User: The target is a grass enzyme of the Aspergillus nuclease S1 type: MHDKLSFTGDCHDTKGNKDVCVVGAINNYTAALEDPSSPYDRTESLMFLAHFVGDVHQPLHCGHVDDLGGNTIKLRWYRRKSNLHHVWDSDVITQAMKDFYNRDQDTMIEAIQRNITEEWSSEEKQWEACGSQTKITCAEKYAKESALLACDAYEGVEEGDTLRDEYYFRALPVVEKRIAQGGVRLAVILNQIFSGKNSRLQSM

The starting binder is a nanobody: EVQLVESGGGLVQTGDSLRLSCAASGSLFNAKQMAWFRQAPGKQRELVARVLGDGNIKYADFAKVRFTISRDTAKQTVYLQMSSLRPEDTAVYYCAVVKNSRSYWGQGTQVTVSS

This is the structural model for those sequences.
């Protein structure tokens, strides 16, 4: 008798524990930047904060521990060897720049920025909102969003597969939206940290 | 519920033209992103053209010269005008949208180009 129901628990179970580390890092660097007496270098703290806010918005950074967020799932991206984590880190973006943005990162960034004010204008305010708690819980919200999106990233993928136009079509809108959300939310965090208290950090 | 309905396929000869239609109904009636894909026998489904929410259009290389996509933005209906058809264009043509990280597909319309 089959008693093995196909669990989506790994995809819908937030006990994978990867999001805890990224959330903690975001909270720590935010606190370091808010504390003028912090021993941490403020430029370095800012760079790490921006990096980790970006990371938490890549769905597979909050993927399953057992496959290292898809790093161990070997496959082909079109004709090239890759892995599922690398597809979401790099391959989708590189393909999109070639196909739609004249191989130019600034053109892609401008298109995403325009979508924030146009396509996503009704959602952008909701992206800025945290729950009823401090901005530290905002990082947890972002991680939970990515964990749920990771389920969709894993959907239908087996080791040895070739991911091409169909997967790309599904993944690209998610990648672009998560980049947009990351940028908006980073700005919110930075505005909260630097509400006129230390404008010297904002001069760069 | 999402419904995508393709129409306009058929049997034609090399050099002929066809116009395909795709209409979205239900919860995706206002969908801003639609695409045409095709799947030839024994091959993976491949993109033909994508219409983005901002109206930008992208074509696959094989489609740039011979195919034209257009959109009725009020109705979220997309058309694919195919001209100078060749036997290698024989495929099932699918309309697709993305919602909540998932793709939704019509049933497809068969285009067969005889030599």
């Amino acid at each position: 008798m089959h008693d093995k129901l196909s669990f989506t628990g790994d995809c819908h179970d937030t006990k994978g524990n990867k999001d805890v580390c990224v959330v903690g890092a975001i909270n720590n660097y935010t606190a370091a930047l808010e504390d003028p007496s912090s021993p941490y270098d403020r430029t370095e703290s800012l760079m790490f904060l921006a990096h980790f806010v970006g990371d938490v918005h890549q769905p597979l950074h909050c993927g399953h521990v057992d496959d290292l967020g898809g790093n161990t799932i070997k496959l082909r991206w079109y004709r090239r060897k890759s892995n599922l984590h690398h597809v979401w880190d790099s391959d989708v973006i590189t393909q999109a720049m070639k196909d739609f943005y004249n191989r130019d990162q600034d053109t892609m960034i401008e298109a995403i920025q325009r979508n924030i004010t146009e396509e996503w204008s009704s959602e952008e305010k909701q992206w800025e909102a945290c729950g009823s708690q401090t901005k530290i819980t905002c990082a947890e919200k972002y991680a939970k969003e990515s964990a749920l999106l990771a389920c969709d990233a894993y959907e239908g993928v087996e080791e040895g597969d070739t991911l091409r136009d169909e997967y790309y079509f599904r993944a690209l809108p998610v990648v672009e939206k998560r980049i947009a959300q990351g940028g908006v939310r980073l700005a919110v965090i930075l505005n909260q940290i630097f509400s006129g208290k230390n404008s010297r950090l904002q001069s760069m | 519920e999402v419904q995508l309905v393709e129409s306009g396929g058929g049997l034609v000869q090399t050099g002929d033209s066809l116009r395909l239609s795709c209409a979205a109904s239900g919860s995706l009636f206002n969908a801003k992103q639609m695409a045409w894909f095709r799947q030839a026998p024994g091959k993976q489904r491949e993109l033909v053209a994508r219409v983005l929410g901002d109206g930008n259009i992208k074509y696959a290389d094989f489609a740039k010269v011979r195919f034209t996509i257009s959109r009725d933005t009020a109705k979220q209906t997309v058309y694919l005008q195919m001209s100078s058809l060749r036997p290698e264009d024989t495929a099932v043509y699918y309309c697709a949208v993305v919602k909540n990280s998932r793709s939704y597909w019509g049933q497809g319309t068969q285009v067969t180009v005889s030599s």

How does it sit?

Reply: All structures and binding outcomes here are predictions, with no measurements behind them. Numbering runs sequentially along each chain, without an antibody scheme.

The nanobody covers a mostly helical patch. Its Ala35, Phe37, Ala96 and Val98 surround target Phe169. Framework residues Gln44, Leu47 and Trp105 meet target Arg164, Asp165 and Glu166, respectively. Binder Lys58 reaches target Phe100, and binder Arg102 forms a salt bridge with target Asp152. Each variant is compared with the baseline, the best design so far.

User: Is binding gained or reduced with R102K, at that CDR3 salt bridge?

Reply: Sharply reduced, in the prediction, and no reliable pose emerges. Lysine keeps the charge, so this pose may need arginine's reach or its forked hydrogen-bonding tip.

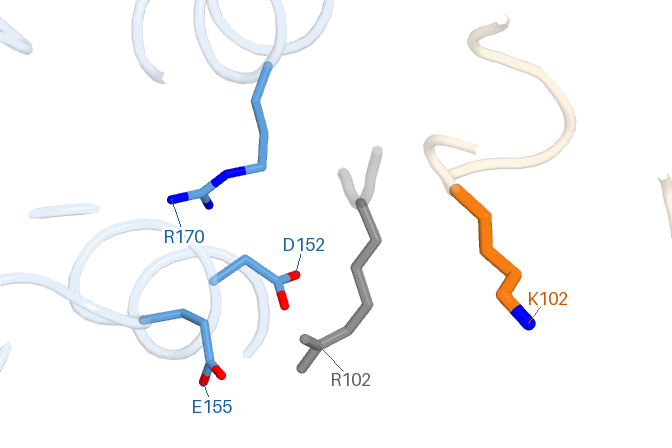
R102K on the baseline pose near target Asp152, Glu155 and Arg170, with the old side chain gray, the new orange and the target blue. In every panel, a dashed line is a polar contact in that particular model; some don't hold up in repeat predictions, and the text doesn't count them.

User: If R102W replaced that same partner of Asp152, would binding remain the same?

Reply: No, it is predicted to fall steeply, with no dependable placement. Tryptophan cannot form the salt bridge, a plausible cause.

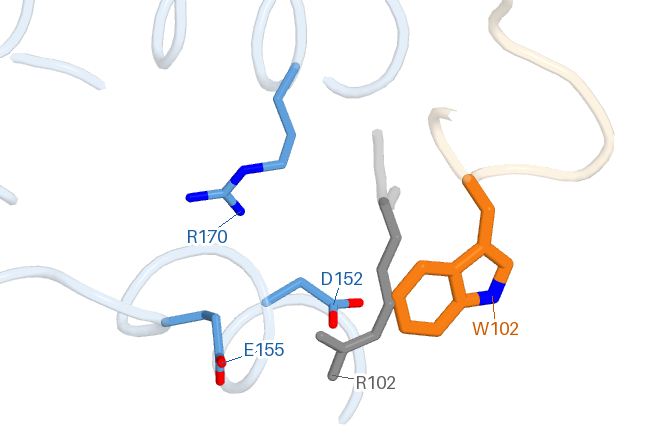
R102W on the baseline pose near target Asp152, Glu155 and Arg170.

User: R102N and S103W change that arginine and a serine grazing target Arg170. Should this variant bind worse?

Reply: Yes, far worse by prediction, and the pose is uncertain. Losing the bridge could explain it, though the tryptophan may contribute.

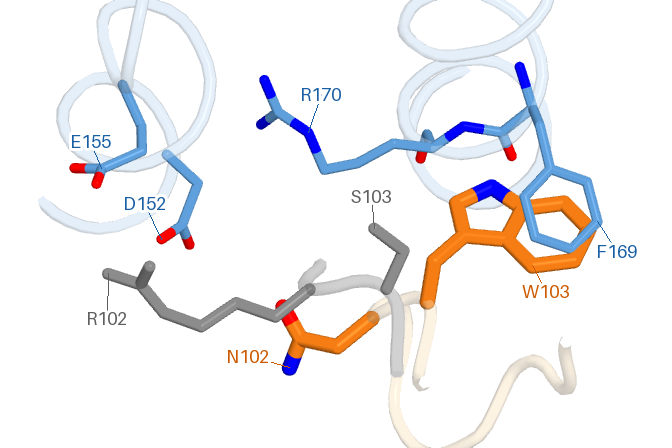
R102N and S103W on the baseline pose near target Asp152, Glu155, Phe169 and Arg170.

User: Gln33 in CDR1 brushes target Glu119 and Pro173, while Ala96 in CDR3 touches Phe169. Do Q33M and A96T gain or lose binding?

Reply: They lose predicted binding. The nanobody shifts pose, with Met33 against target Phe100 and Phe169, and Thr96 still on Phe169. Either swap could be disturbing the fit.

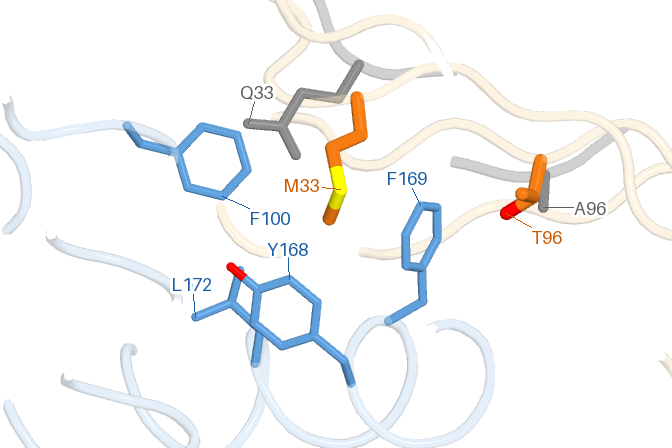
Q33M and A96T, with the old binder laid onto the new pose, near target Phe100, Tyr168, Phe169 and Leu172.

User: With S103D alone, at the serine skimming Arg170, would binding stay the same?

Reply: No, computed binding increases, making this the baseline. Asp103 lies against target Phe169 and Arg170, whose positive charge probably suits it despite the nearby negative Glu166. Binder Arg50 gains a hydrogen bond to Phe169's backbone, while Ser101 and Arg102 lose their hold on target Asp152.

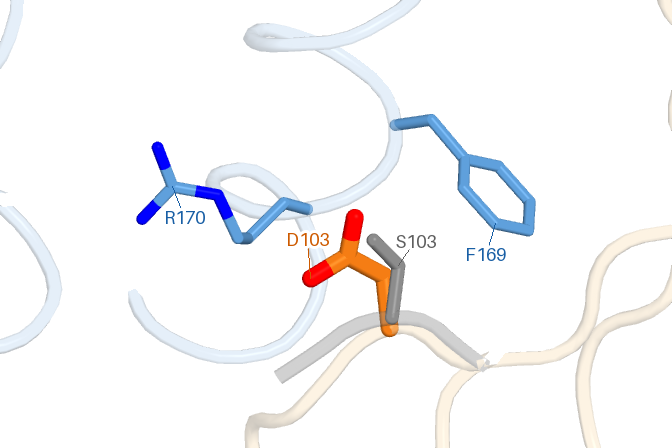
S103D beside target Phe169 and Arg170.

User: In CDR1, Lys32 now rests on target Glu119 and Gln33 on Pro173. Should K32L with Q33M bind worse?

Reply: Yes, much worse in the model, without a trustworthy pose. Losing polar groups near the glutamate may hurt, but the swaps cannot be separated.

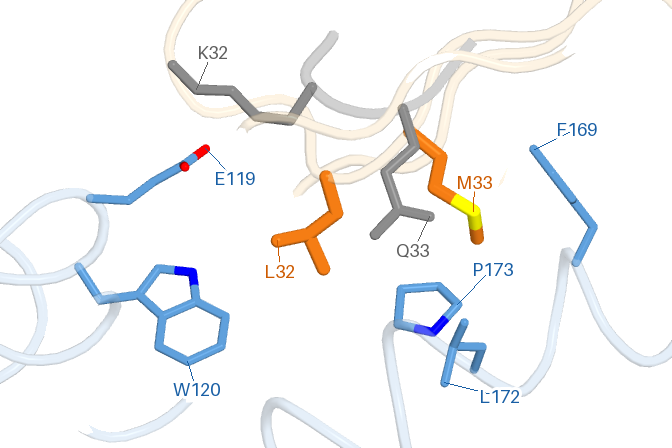
K32L and Q33M near target Glu119, Trp120, Phe169, Leu172 and Pro173.

User: Ser101 in CDR3 only grazes target Leu149, Asp152 and Val174. Is binding gained or reduced with S101K?

Reply: Greatly reduced, as modelled, and the placement is unresolved. Lysine may fit poorly here, though such light contacts explain little.

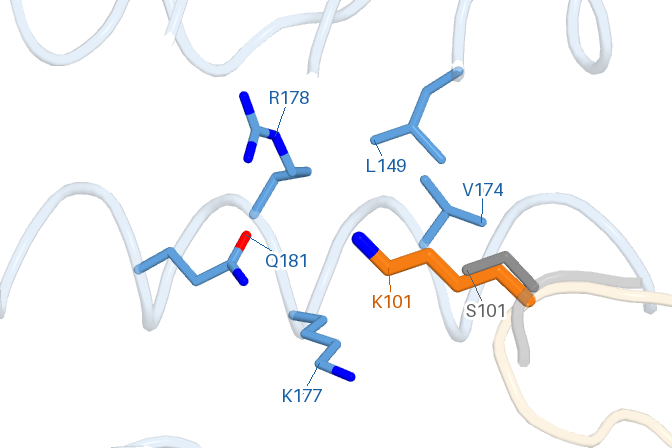
S101K on the baseline pose near target Leu149, Val174, Lys177, Arg178 and Gln181.

User: Would binding be unchanged with A96M, against Phe169, plus S101A at that lightly touching serine?

Reply: No, a large drop is predicted, with no convincing pose. Methionine could crowd Phe169, or the serine's hydroxyl could matter to the loop.

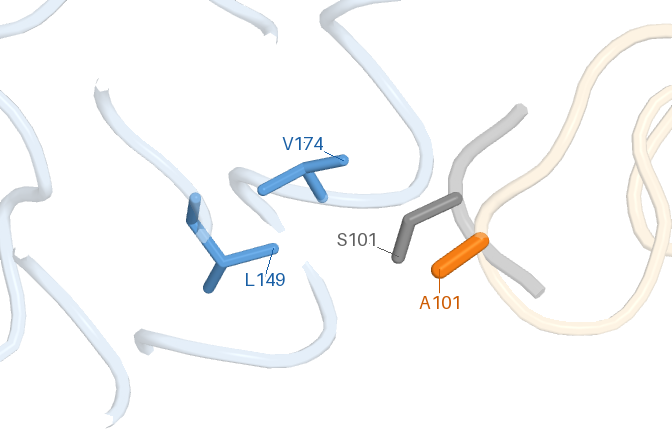
S101A on the baseline pose near target Leu149 and Val174.

User: Asn56 in CDR2 just reaches target Phe100. Should we expect N56T to bind worse?

Reply: Yes, predicted binding is weaker. Thr56 makes fuller contact with Phe100, so the contacts do not explain the loss.

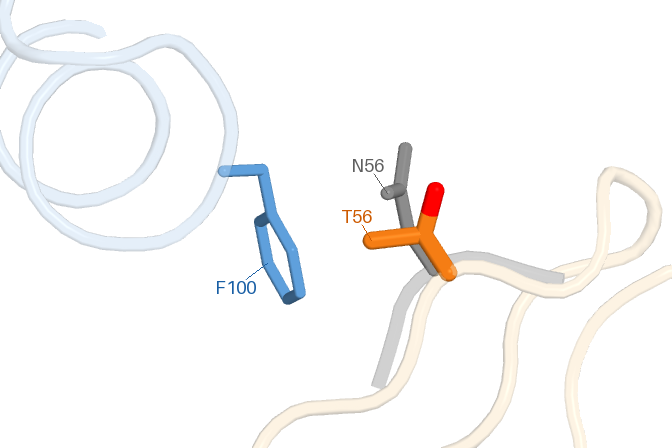
N56T beside target Phe100.

User: A35G changes a CDR1 contact with Phe169, and S101A again changes the serine near Leu149. Gain or loss?

Reply: A heavy predicted loss, with no settled pose. Glycine removes a methyl group from beside Phe169, but S101A appears in this setback and an earlier one, so it may be responsible.

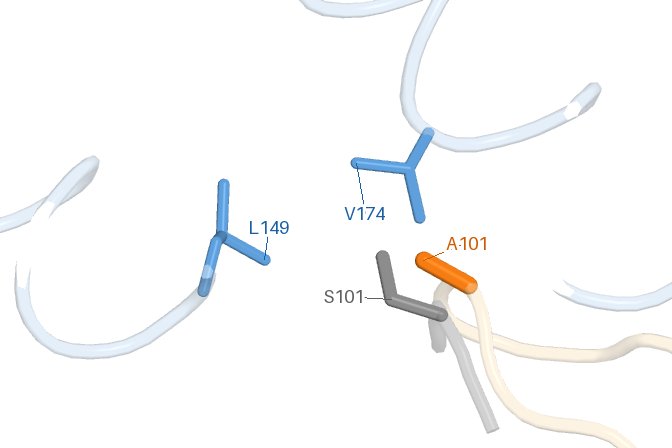
S101A on the baseline pose near target Leu149 and Val174.

User: Neither Asp54 in CDR2 nor Arg102 now holds a steady contact. With D54G and R102S, would binding remain the same?

Reply: No, it rises in the prediction, and both swaps join the baseline. Gly54 brushes target Asn115 and Glu119, while Ser102 has no lasting contact. Removing an acid near Glu119 might help, though neither swap is isolated. Arg102 seems dispensable once its bridge is gone.

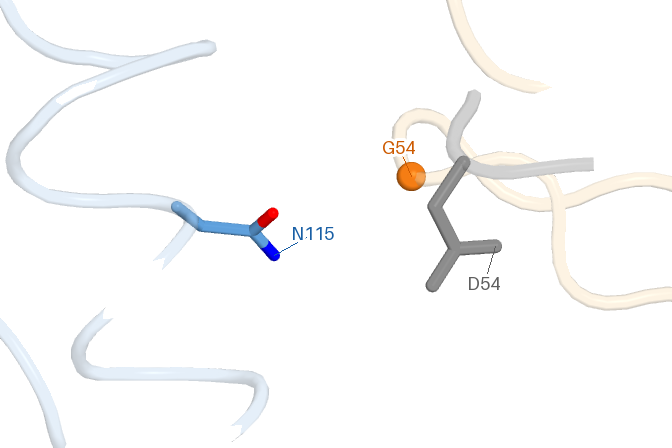
D54G beside target Asn115.

User: In CDR2, Leu52 and Lys58 lie against target Phe100, and Lys58 now also touches and salt-bridges Asp99. Should L52R with K58Y bind worse?

Reply: Yes, computed binding is far worse, and no pose is credible. Arginine may spoil a hydrophobic contact, or tyrosine may be too bulky.

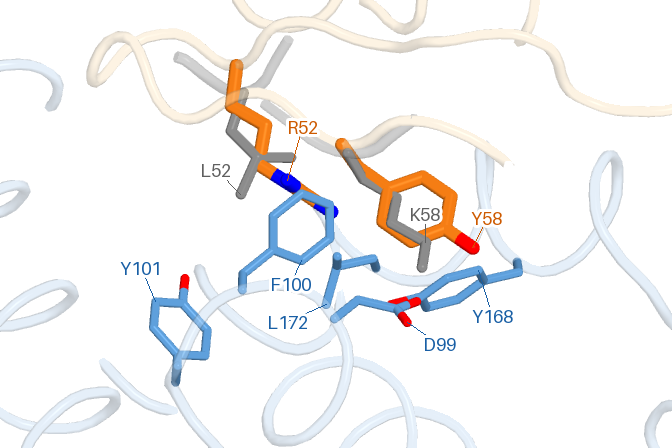
L52R and K58Y on the baseline pose near target Asp99, Phe100, Tyr101, Tyr168 and Leu172.

User: Val98 in CDR3 sits against target Phe169 and Pro173. Does V98F gain or reduce binding?

Reply: It reduces predicted binding severely, leaving the pose in doubt. A ring probably overfills the space that valine fits.

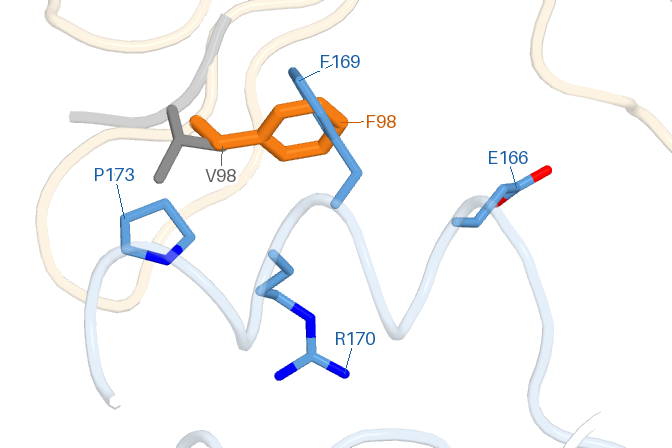
V98F on the baseline pose near target Glu166, Phe169, Arg170 and Pro173.

User: N30G changes a CDR1 residue with no steady contact, and K58N changes the lysine on Asp99 and Phe100. Would binding hold level?

Reply: No, modelled binding improves, and both are carried forward. Asn58 still touches both target residues, trading the salt bridge for a hydrogen bond to Asp99's backbone. A compact amide may fit better, though Gly30, also without a steady contact, could help through loop shape.

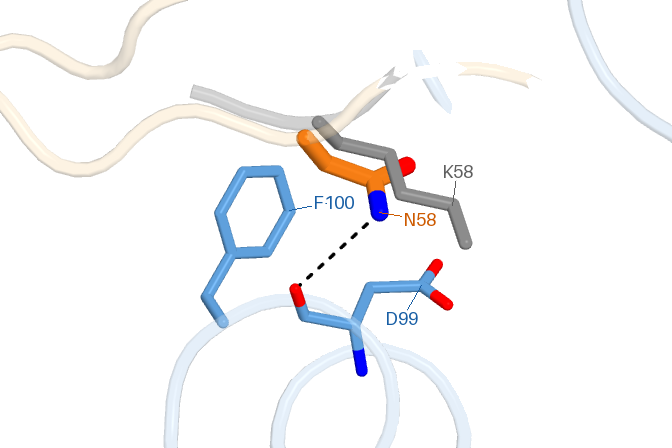
K58N beside target Asp99 and Phe100.

User: Gln33 touches target Pro173, and Ala96 touches Phe169. Should Q33R with A96R bind worse?

Reply: Yes, the prediction is far worse, with no reliable placement. Long, charged side chains probably suit these nonpolar contacts poorly, though either could be at fault.

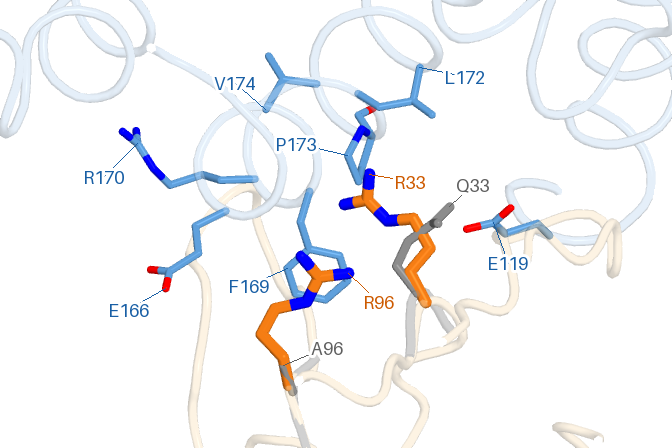
Q33R and A96R on the baseline pose near target Glu119, Glu166, Phe169, Arg170, Leu172, Pro173 and Val174.

User: Which design is best overall, and what does this target want?

Reply: The best carries N30G, D54G, K58N, R102S and S103D: EVQLVESGGGLVQTGDSLRLSCAASGSLFGAKQMAWFRQAPGKQRELVARVLGGGNINYADFAKVRFTISRDTAKQTVYLQMSSLRPEDTAVYYCAVVKNSSDYWGQGTQVTVSS

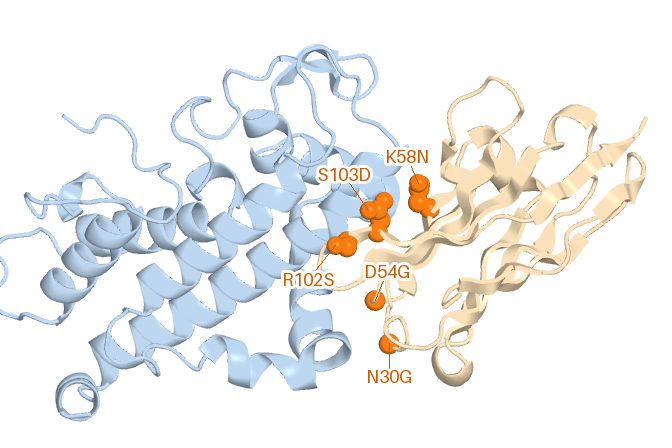
The final complex, with the target pale blue, the binder pale orange and side chains changed from the start as orange spheres.

It is predicted to bind far better than the start, with a confidently modelled interface.

The predictions favor enclosing target Phe169 with small nonpolar side chains at binder positions 35, 96 and 98, alongside Phe37 and Arg50's backbone hydrogen bond. At target Phe100, they favor Leu52, Asn56 and a compact polar residue at 58 that can reach Asp99's backbone.

Around these rings, they favor complementary charge: binder Asp103 ends up salt-bridged to target Arg170, and binder Arg45 to Glu166. Framework contacts with target Arg164 and Asp165 persist, while the bridge to Asp152 is expendable in the later pose.

They disfavor bulk at 98 and probably 96, and threonine at 56. Every variant altering binder Lys32, Gln33 or Ser101 also loses predicted binding, although most include another swap.